# An antibody Fv against a Lachnospiraceae HPr domain

The target is an HPr domain-containing protein from Lachnospiraceae, and the sequence shown may be one domain of it. The site is a face of strands and adjoining loops that mixes charged and hydrophobic side chains.

Target sequence: MKYTIILNSVEDAYSFVDKVEKYDCDVELISGRFHIDAKSLLGVLAMGIRKKMLMLVQDMPCEEIRSDLQRFIA

Starting Fv: VH: QVQLQQSGAEVMKPGASVKISCKGTGYTSRNFPIEWVKQRPGHGLERIGEIISKFDYTNYNEKFRGKATFTADKSSKTAYMQLSSLTSEDSAVYYCARFEYNGIEGAYWGQGTSVTVSS VL: DVLMTQTPLSLPVSLGDQASISCRSSQSLVDSNGNTQLEWYLQKPGQSPKLLIYKVSNRYSGVPDRFSGSGSGTDFTLKISRVEAEDLGVYYCFQVYSEPYTFGGGTKLEIK

All structures and binding outcomes here are computed by a model, and none is measured in an assay. Heavy- and light-chain residues carry the prefixes H: and L:, while target residues have none. Numbering is sequential along each chain. Each step is compared with the current lead, initially the starting Fv.

## CDR-H2 and CDR-L1

Step 1 is H:K54Y + H:F55G + L:E39Q. In the current lead, H:Lys54 forms a salt bridge with Asp26, and L:Glu39 forms one with Arg33. H:Phe55 lies against Asp26, Glu28, Leu56, Val57 and Gln58. The binder with these swaps is predicted to underperform the lead by a wide margin, and the model cannot place it reliably. Losing the charge pairs and the ring together probably removes too much, though their shares cannot be separated.

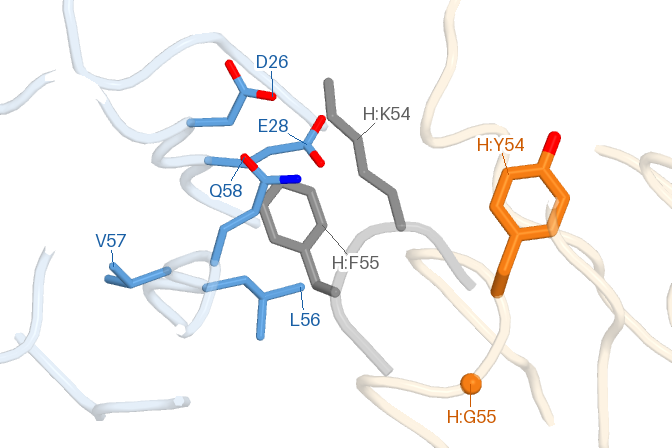
H:F55G and H:K54Y near Asp26, Glu28 and Leu56, with the variant laid onto the earlier pose (old side chains gray, new ones orange, target residues blue). Here and below, any dashes link polar atoms that lie close in one sampled model; the text goes by what most predictions agree on, which may be fewer bonds.

Step 2 is L:N33P + L:G34D. L:Asn33 hydrogen-bonds to the backbone of Met47, while L:Gly34 has no lasting contact. Following these swaps, the complex shows improved predicted binding, and the variant becomes the lead. Neither new residue holds onto the target, and L:Tyr101 loosens from Gly32, so contacts do not explain the gain. Proline restricts the backbone and might favor a useful loop shape.

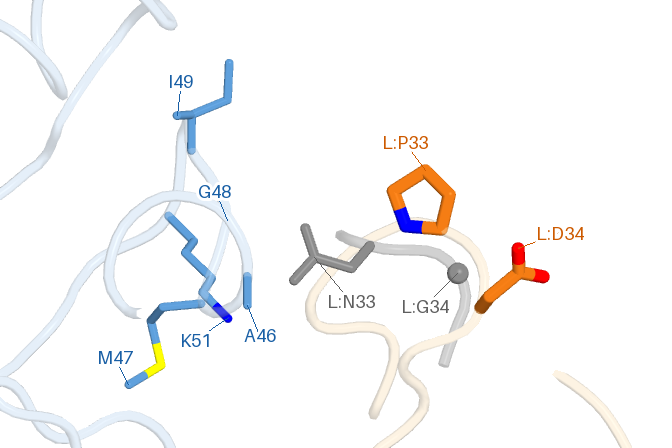
L:N33P and L:G34D shown with Met47, Gly48 and Lys51.

## The strand face around Glu28 and His35

Step 3 is H:P33H + H:F55L. H:Pro33 rests on His35, and H:Phe55 covers the patch between Asp26 and Leu56. The variant is modelled as a far worse binder than the lead, with no trustworthy pose. Leucine keeps the hydrophobic character but may lack the flat surface this patch needs.

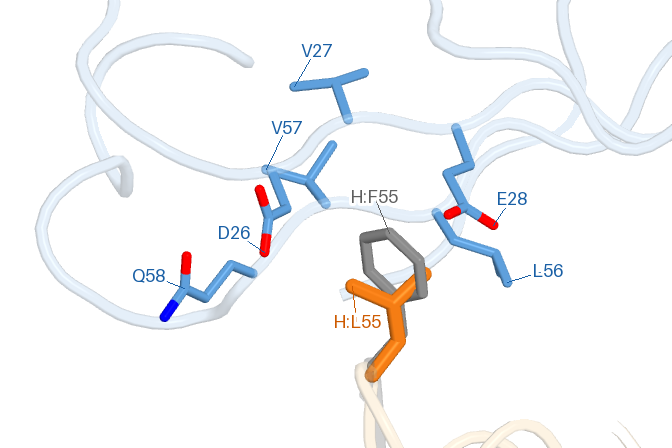
H:F55L beside Asp26, Glu28, Leu56 and Gln58.

Step 4 is H:N31L + L:E39Y. H:Asn31 hydrogen-bonds to Glu28, and L:Glu39 pairs with Arg33. The combination is predicted to be strongly detrimental to binding, and its placement is uncertain. Leucine cannot donate a hydrogen bond and tyrosine has no negative charge, so either swap could leave a charged target residue poorly partnered.

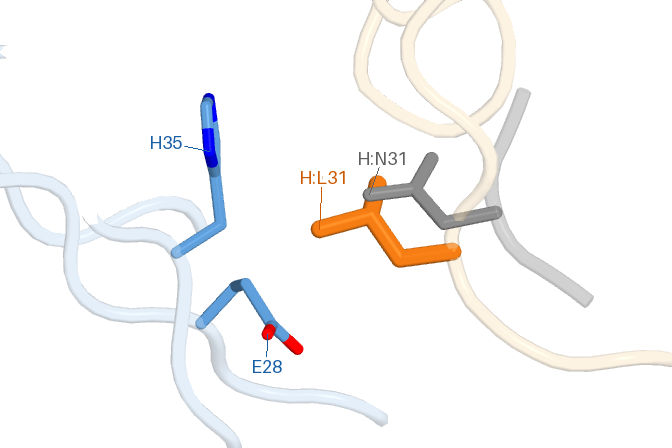
H:N31L beside Glu28 and His35.

Step 5 is H:P33H + H:E100G. H:Pro33 sits against His35, and H:Glu100 has no regular partner. The computed outcome is a complex of roughly unchanged stability, so the lead stays. H:His33 only grazes His35, and H:Gly100 brushes Arg33. Since histidine is tolerated here, H:F55L becomes the likelier cause of the loss in step 3.

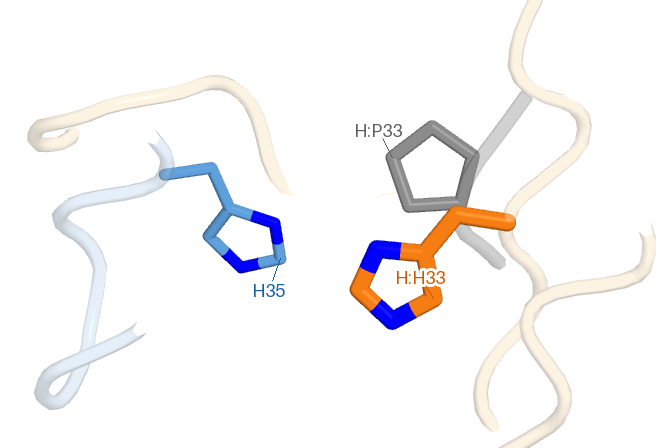
H:P33H beside His35.

## CDR-H3 and the Arg33 loop

Step 6 is H:F55Q + H:F99E + H:Y101W. Besides replacing the ring on the Leu56 patch, it changes H:Phe99, which leans on Arg33, and H:Tyr101, which skims Arg33, Phe34 and His35. This binder is expected to fall far short of the lead, and no dependable pose emerges. Losing H:Phe55 is again a plausible cause, although the bulky tryptophan or the new charge may contribute.

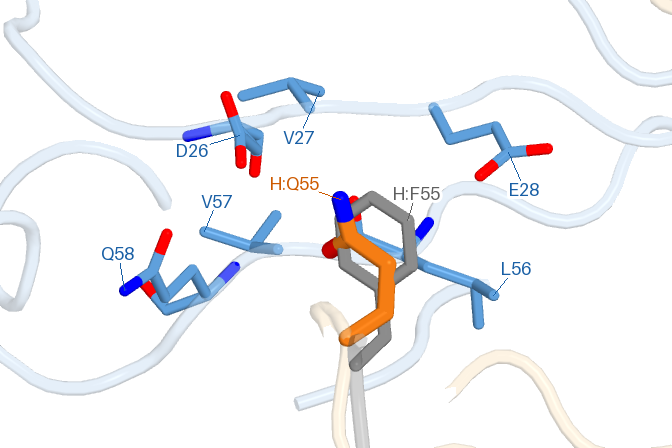
H:F55Q beside Asp26, Glu28 and Leu56.

Step 7 is H:Y101N + H:G103H. H:Tyr101 meets the target only lightly, and H:Gly103 has no consistent contact. Following these swaps, predicted binding is about unchanged, and the lead is kept. H:Asn101 just reaches His35, while H:His103 lies against Arg33 and hydrogen-bonds to it. The new bond may offset the lost ring, or neither may matter much.

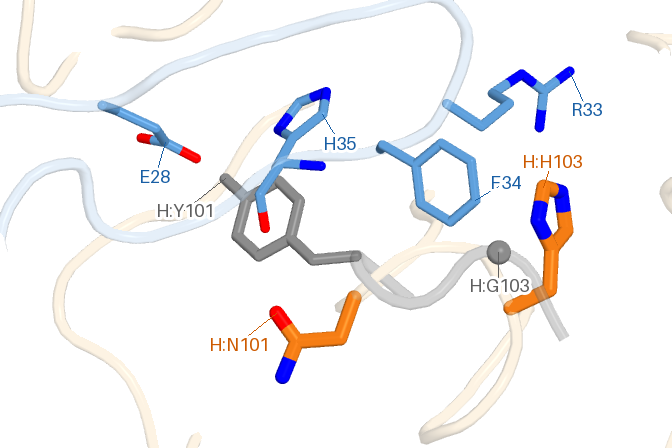
H:Y101N and H:G103H beside Arg33, Phe34 and His35.

Step 8 is H:E50Y + H:F99E + L:D31Y. H:Glu50 grazes His35, H:Phe99 rests on Arg33, and L:Asp31 forms a salt bridge with Lys51. The variant is predicted to be a worse binder than the lead. H:Tyr50 brushes Leu54, and H:Glu99 gains a salt bridge to Arg33. L:Tyr31 gives up its charge pair but packs against Ser31 and Lys51, with hydrogen bonds involving the Met47 backbone and Lys51. These contacts do not readily explain the decline. One possibility is that Arg33, already paired with L:Glu39, gains too little from another carboxylate to repay the cost of removing its water.

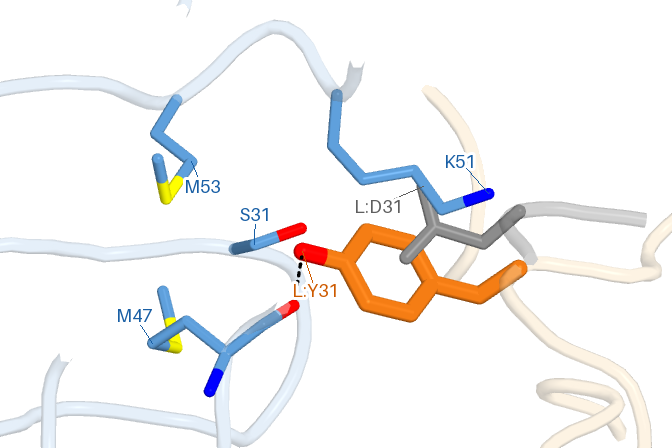
L:D31Y beside Ser31, Met47 and Lys51.

## CDR-H2 over Leu56

Step 9 is H:N31G + H:I52R + H:F55L. The original residues bond to Glu28, pack against His35 and cover the Leu56 patch, respectively. The set is computed to be highly detrimental, and the binder has no credible placement. Besides repeating the leucine of step 3, it removes a hydrogen-bond donor and puts a long, charged side chain where a compact hydrophobic one fits. Any of these could be costly.

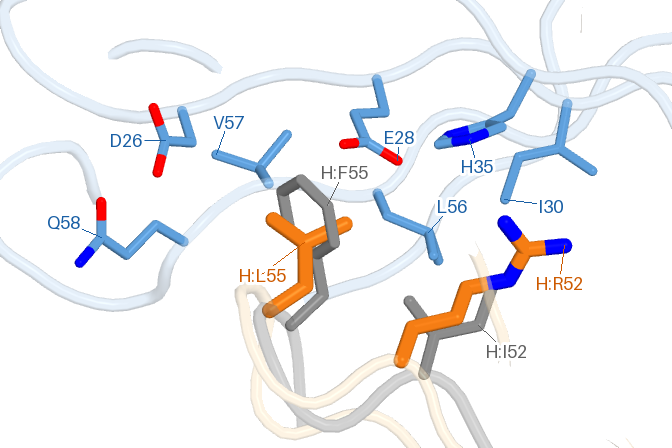
H:F55L and H:I52R beside Glu28, Ile30, His35 and Leu56.

Step 10 is H:F55Y + H:Y57L + H:Y101F. H:Phe55 and H:Tyr57 both contact Leu56, with H:Tyr57 also covering Lys2 and Leu54, while H:Tyr101 skims the Arg33 loop. The predicted outcome is a destabilized complex, whose pose is unresolved. The decline is milder than with the other H:Phe55 swaps, perhaps because tyrosine keeps the ring, but the accompanying swaps blur that comparison.

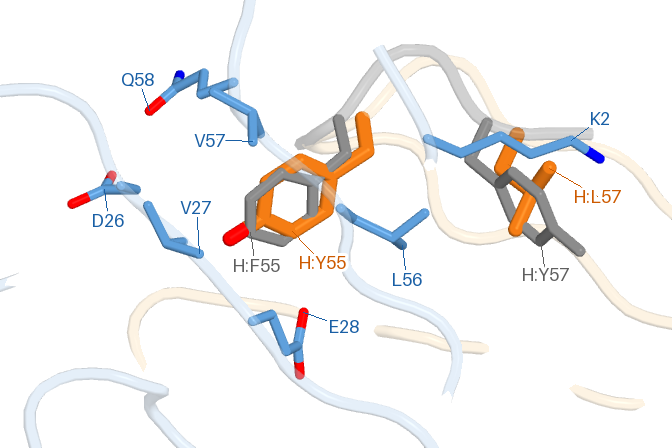
H:F55Y and H:Y57L beside Lys2, Asp26, Glu28 and Leu56.

## The CDR3 loops and their neighbors

Step 11 is H:Y101S + L:Y101D. Both tyrosines make only glancing contact, the heavy one with Arg33, Phe34 and His35, and the light one with Gly32. The binder with these swaps is predicted to trail the lead badly and cannot be positioned with confidence. Such faint contacts hardly account for this. A small polar replacement for H:Tyr101 is tolerated in step 7, which points tentatively to L:Tyr101, perhaps as a support between the two chains.

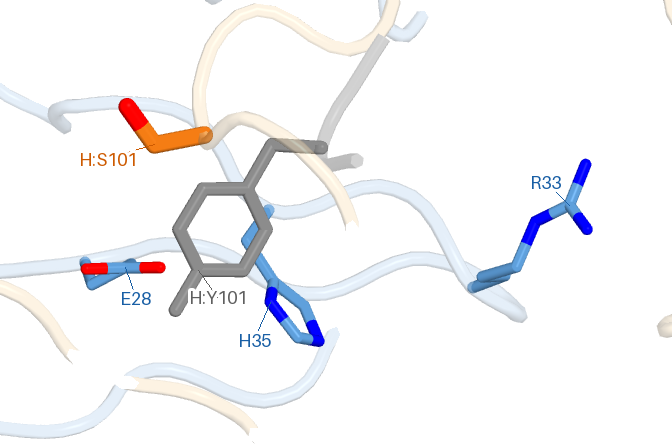
H:Y101S beside Glu28, Arg33 and His35.

Step 12 is H:F99T + H:Y101F. H:Phe99 lies against Arg33, and H:Tyr101 is loosely placed over the same loop. Following these swaps, the complex shows improved modelled binding, and this becomes the lead. H:Thr99 touches Arg33 and His35 lightly. H:Phe101 packs against Arg33 and Phe34 and forms a backbone-to-backbone hydrogen bond with Arg33, while H:Glu100 settles onto His35. The smaller threonine and the missing hydroxyl may together let CDR-H3 sit closer.

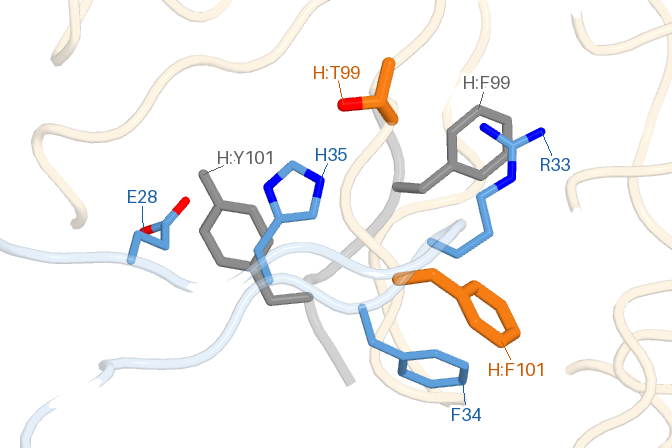
H:Y101F and H:F99T beside Arg33, Phe34 and His35.

Step 13 is H:Y57W + L:Y101T. H:Tyr57 covers Lys2, Leu54 and Leu56, and L:Tyr101 brushes Gly32. The variant is expected to be a much worse binder than the lead, and its pose is unreliable. Tryptophan may be too large for this patch, but L:Tyr101 is also lost, as in step 11, so either swap could be responsible.

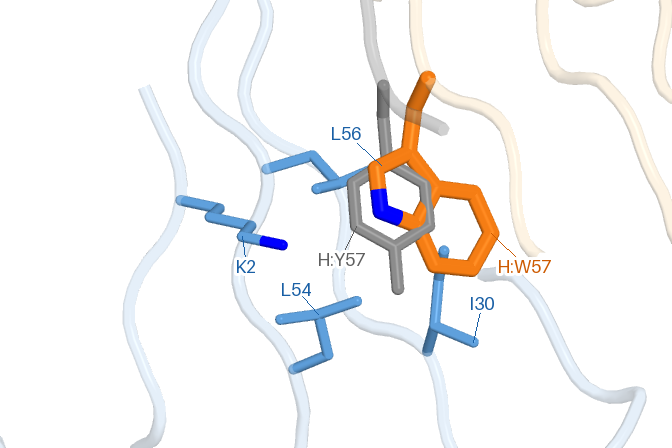
H:Y57W beside Lys2, Leu54 and Leu56.

Step 14 is H:I52F + L:Y97N + L:S98V. In the current lead, H:Ile52 only just reaches Ile30, His35 and Leu56, and neither light-chain residue has a steady contact. The combination is predicted to be beneficial and becomes the lead. H:Phe52 packs against Ile30 and His35, plausibly filling space that isoleucine leaves open. L:Asn97 and L:Val98 stay off the target, yet CDR-L1 contacts shift. L:Asn35 meets Lys51, and L:Gln37 packs against Phe34 and bonds to the Arg33 backbone, while L:Asp31 loses its bonds to Ser31 and Lys51. The gain cannot be assigned to the ring alone.

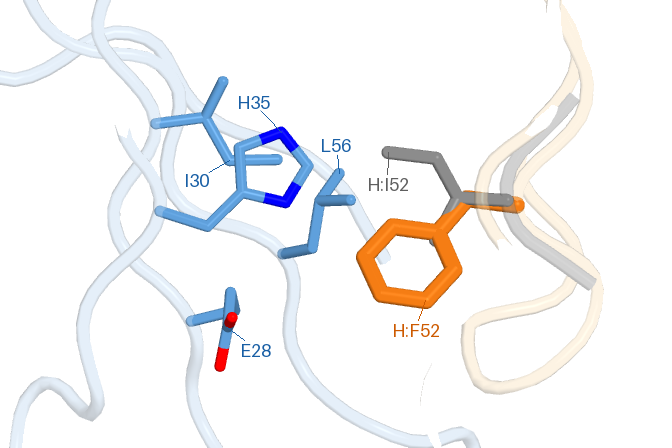
H:I52F beside Ile30, His35 and Leu56.

Step 15 is H:E105Y + H:A107M, at positions with no persistent target contact. The computed outcome is a less stable complex, so the lead stays. H:Tyr105 packs against Arg33 and Phe34, and H:Met107, L:Phe94 and L:Tyr101 also engage that loop. However, H:Phe52 trades Ile30 for Glu28, H:Thr99 loses a backbone hydrogen bond to Arg33, and H:Glu100 leaves His35. The added bulk seems to displace better-fitting contacts.

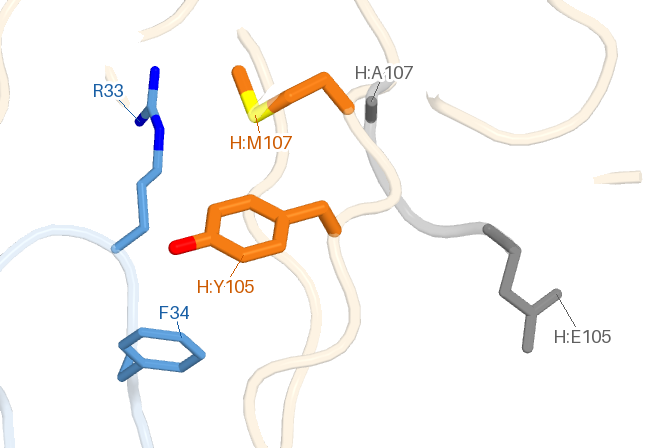
H:E105Y and H:A107M beside Arg33 and Phe34, with the old binder laid onto the new pose.

## The whole interface

The best design is the lead from step 14, carrying L:N33P + L:G34D + H:F99T + H:Y101F + H:I52F + L:Y97N + L:S98V. It is predicted to bind far better than the starting Fv, with moderate confidence in the interface.

Final Fv: VH: QVQLQQSGAEVMKPGASVKISCKGTGYTSRNFPIEWVKQRPGHGLERIGEIFSKFDYTNYNEKFRGKATFTADKSSKTAYMQLSSLTSEDSAVYYCARTEFNGIEGAYWGQGTSVTVSS VL: DVLMTQTPLSLPVSLGDQASISCRSSQSLVDSPDNTQLEWYLQKPGQSPKLLIYKVSNRYSGVPDRFSGSGSGTDFTLKISRVEAEDLGVYYCFQVNVEPYTFGGGTKLEIK

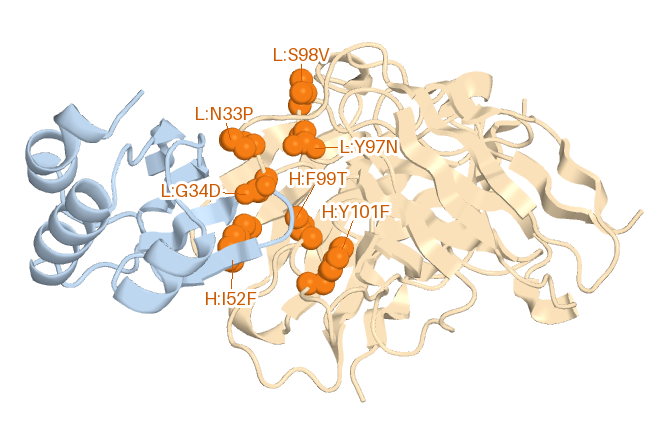
The final complex, with the target pale blue, the binder pale orange and side chains that differ from the start as orange spheres.

On the strand face, the predictions favor aromatic cover: H:Phe55 between Asp26 and Leu56, H:Tyr57 over Lys2, Leu54 and Leu56, and H:Phe52 on Ile30 and His35. The positive H:Lys54 complements Asp26. Nearby, H:Asp56 remains close to the like-charged Asp59, a pairing no step tests.

Arg33 is the other center of the interface. The favored design gives it salt bridges from L:Glu39 and H:Glu35, a hydrogen bond from L:Tyr41, and a close-fitting CDR-H3 with a small H:Thr99 and an aromatic H:Phe101. L:Gln37, L:Tyr54 and L:Lys55 pack around neighboring Phe34.

The predictions disfavor replacing H:Phe55, H:Tyr57, L:Glu39 or L:Tyr101, though every such swap comes with others. They also disfavor adding bulk at H:Glu105 and H:Ala107 together. New contacts appear to help only when they fit alongside those already in place.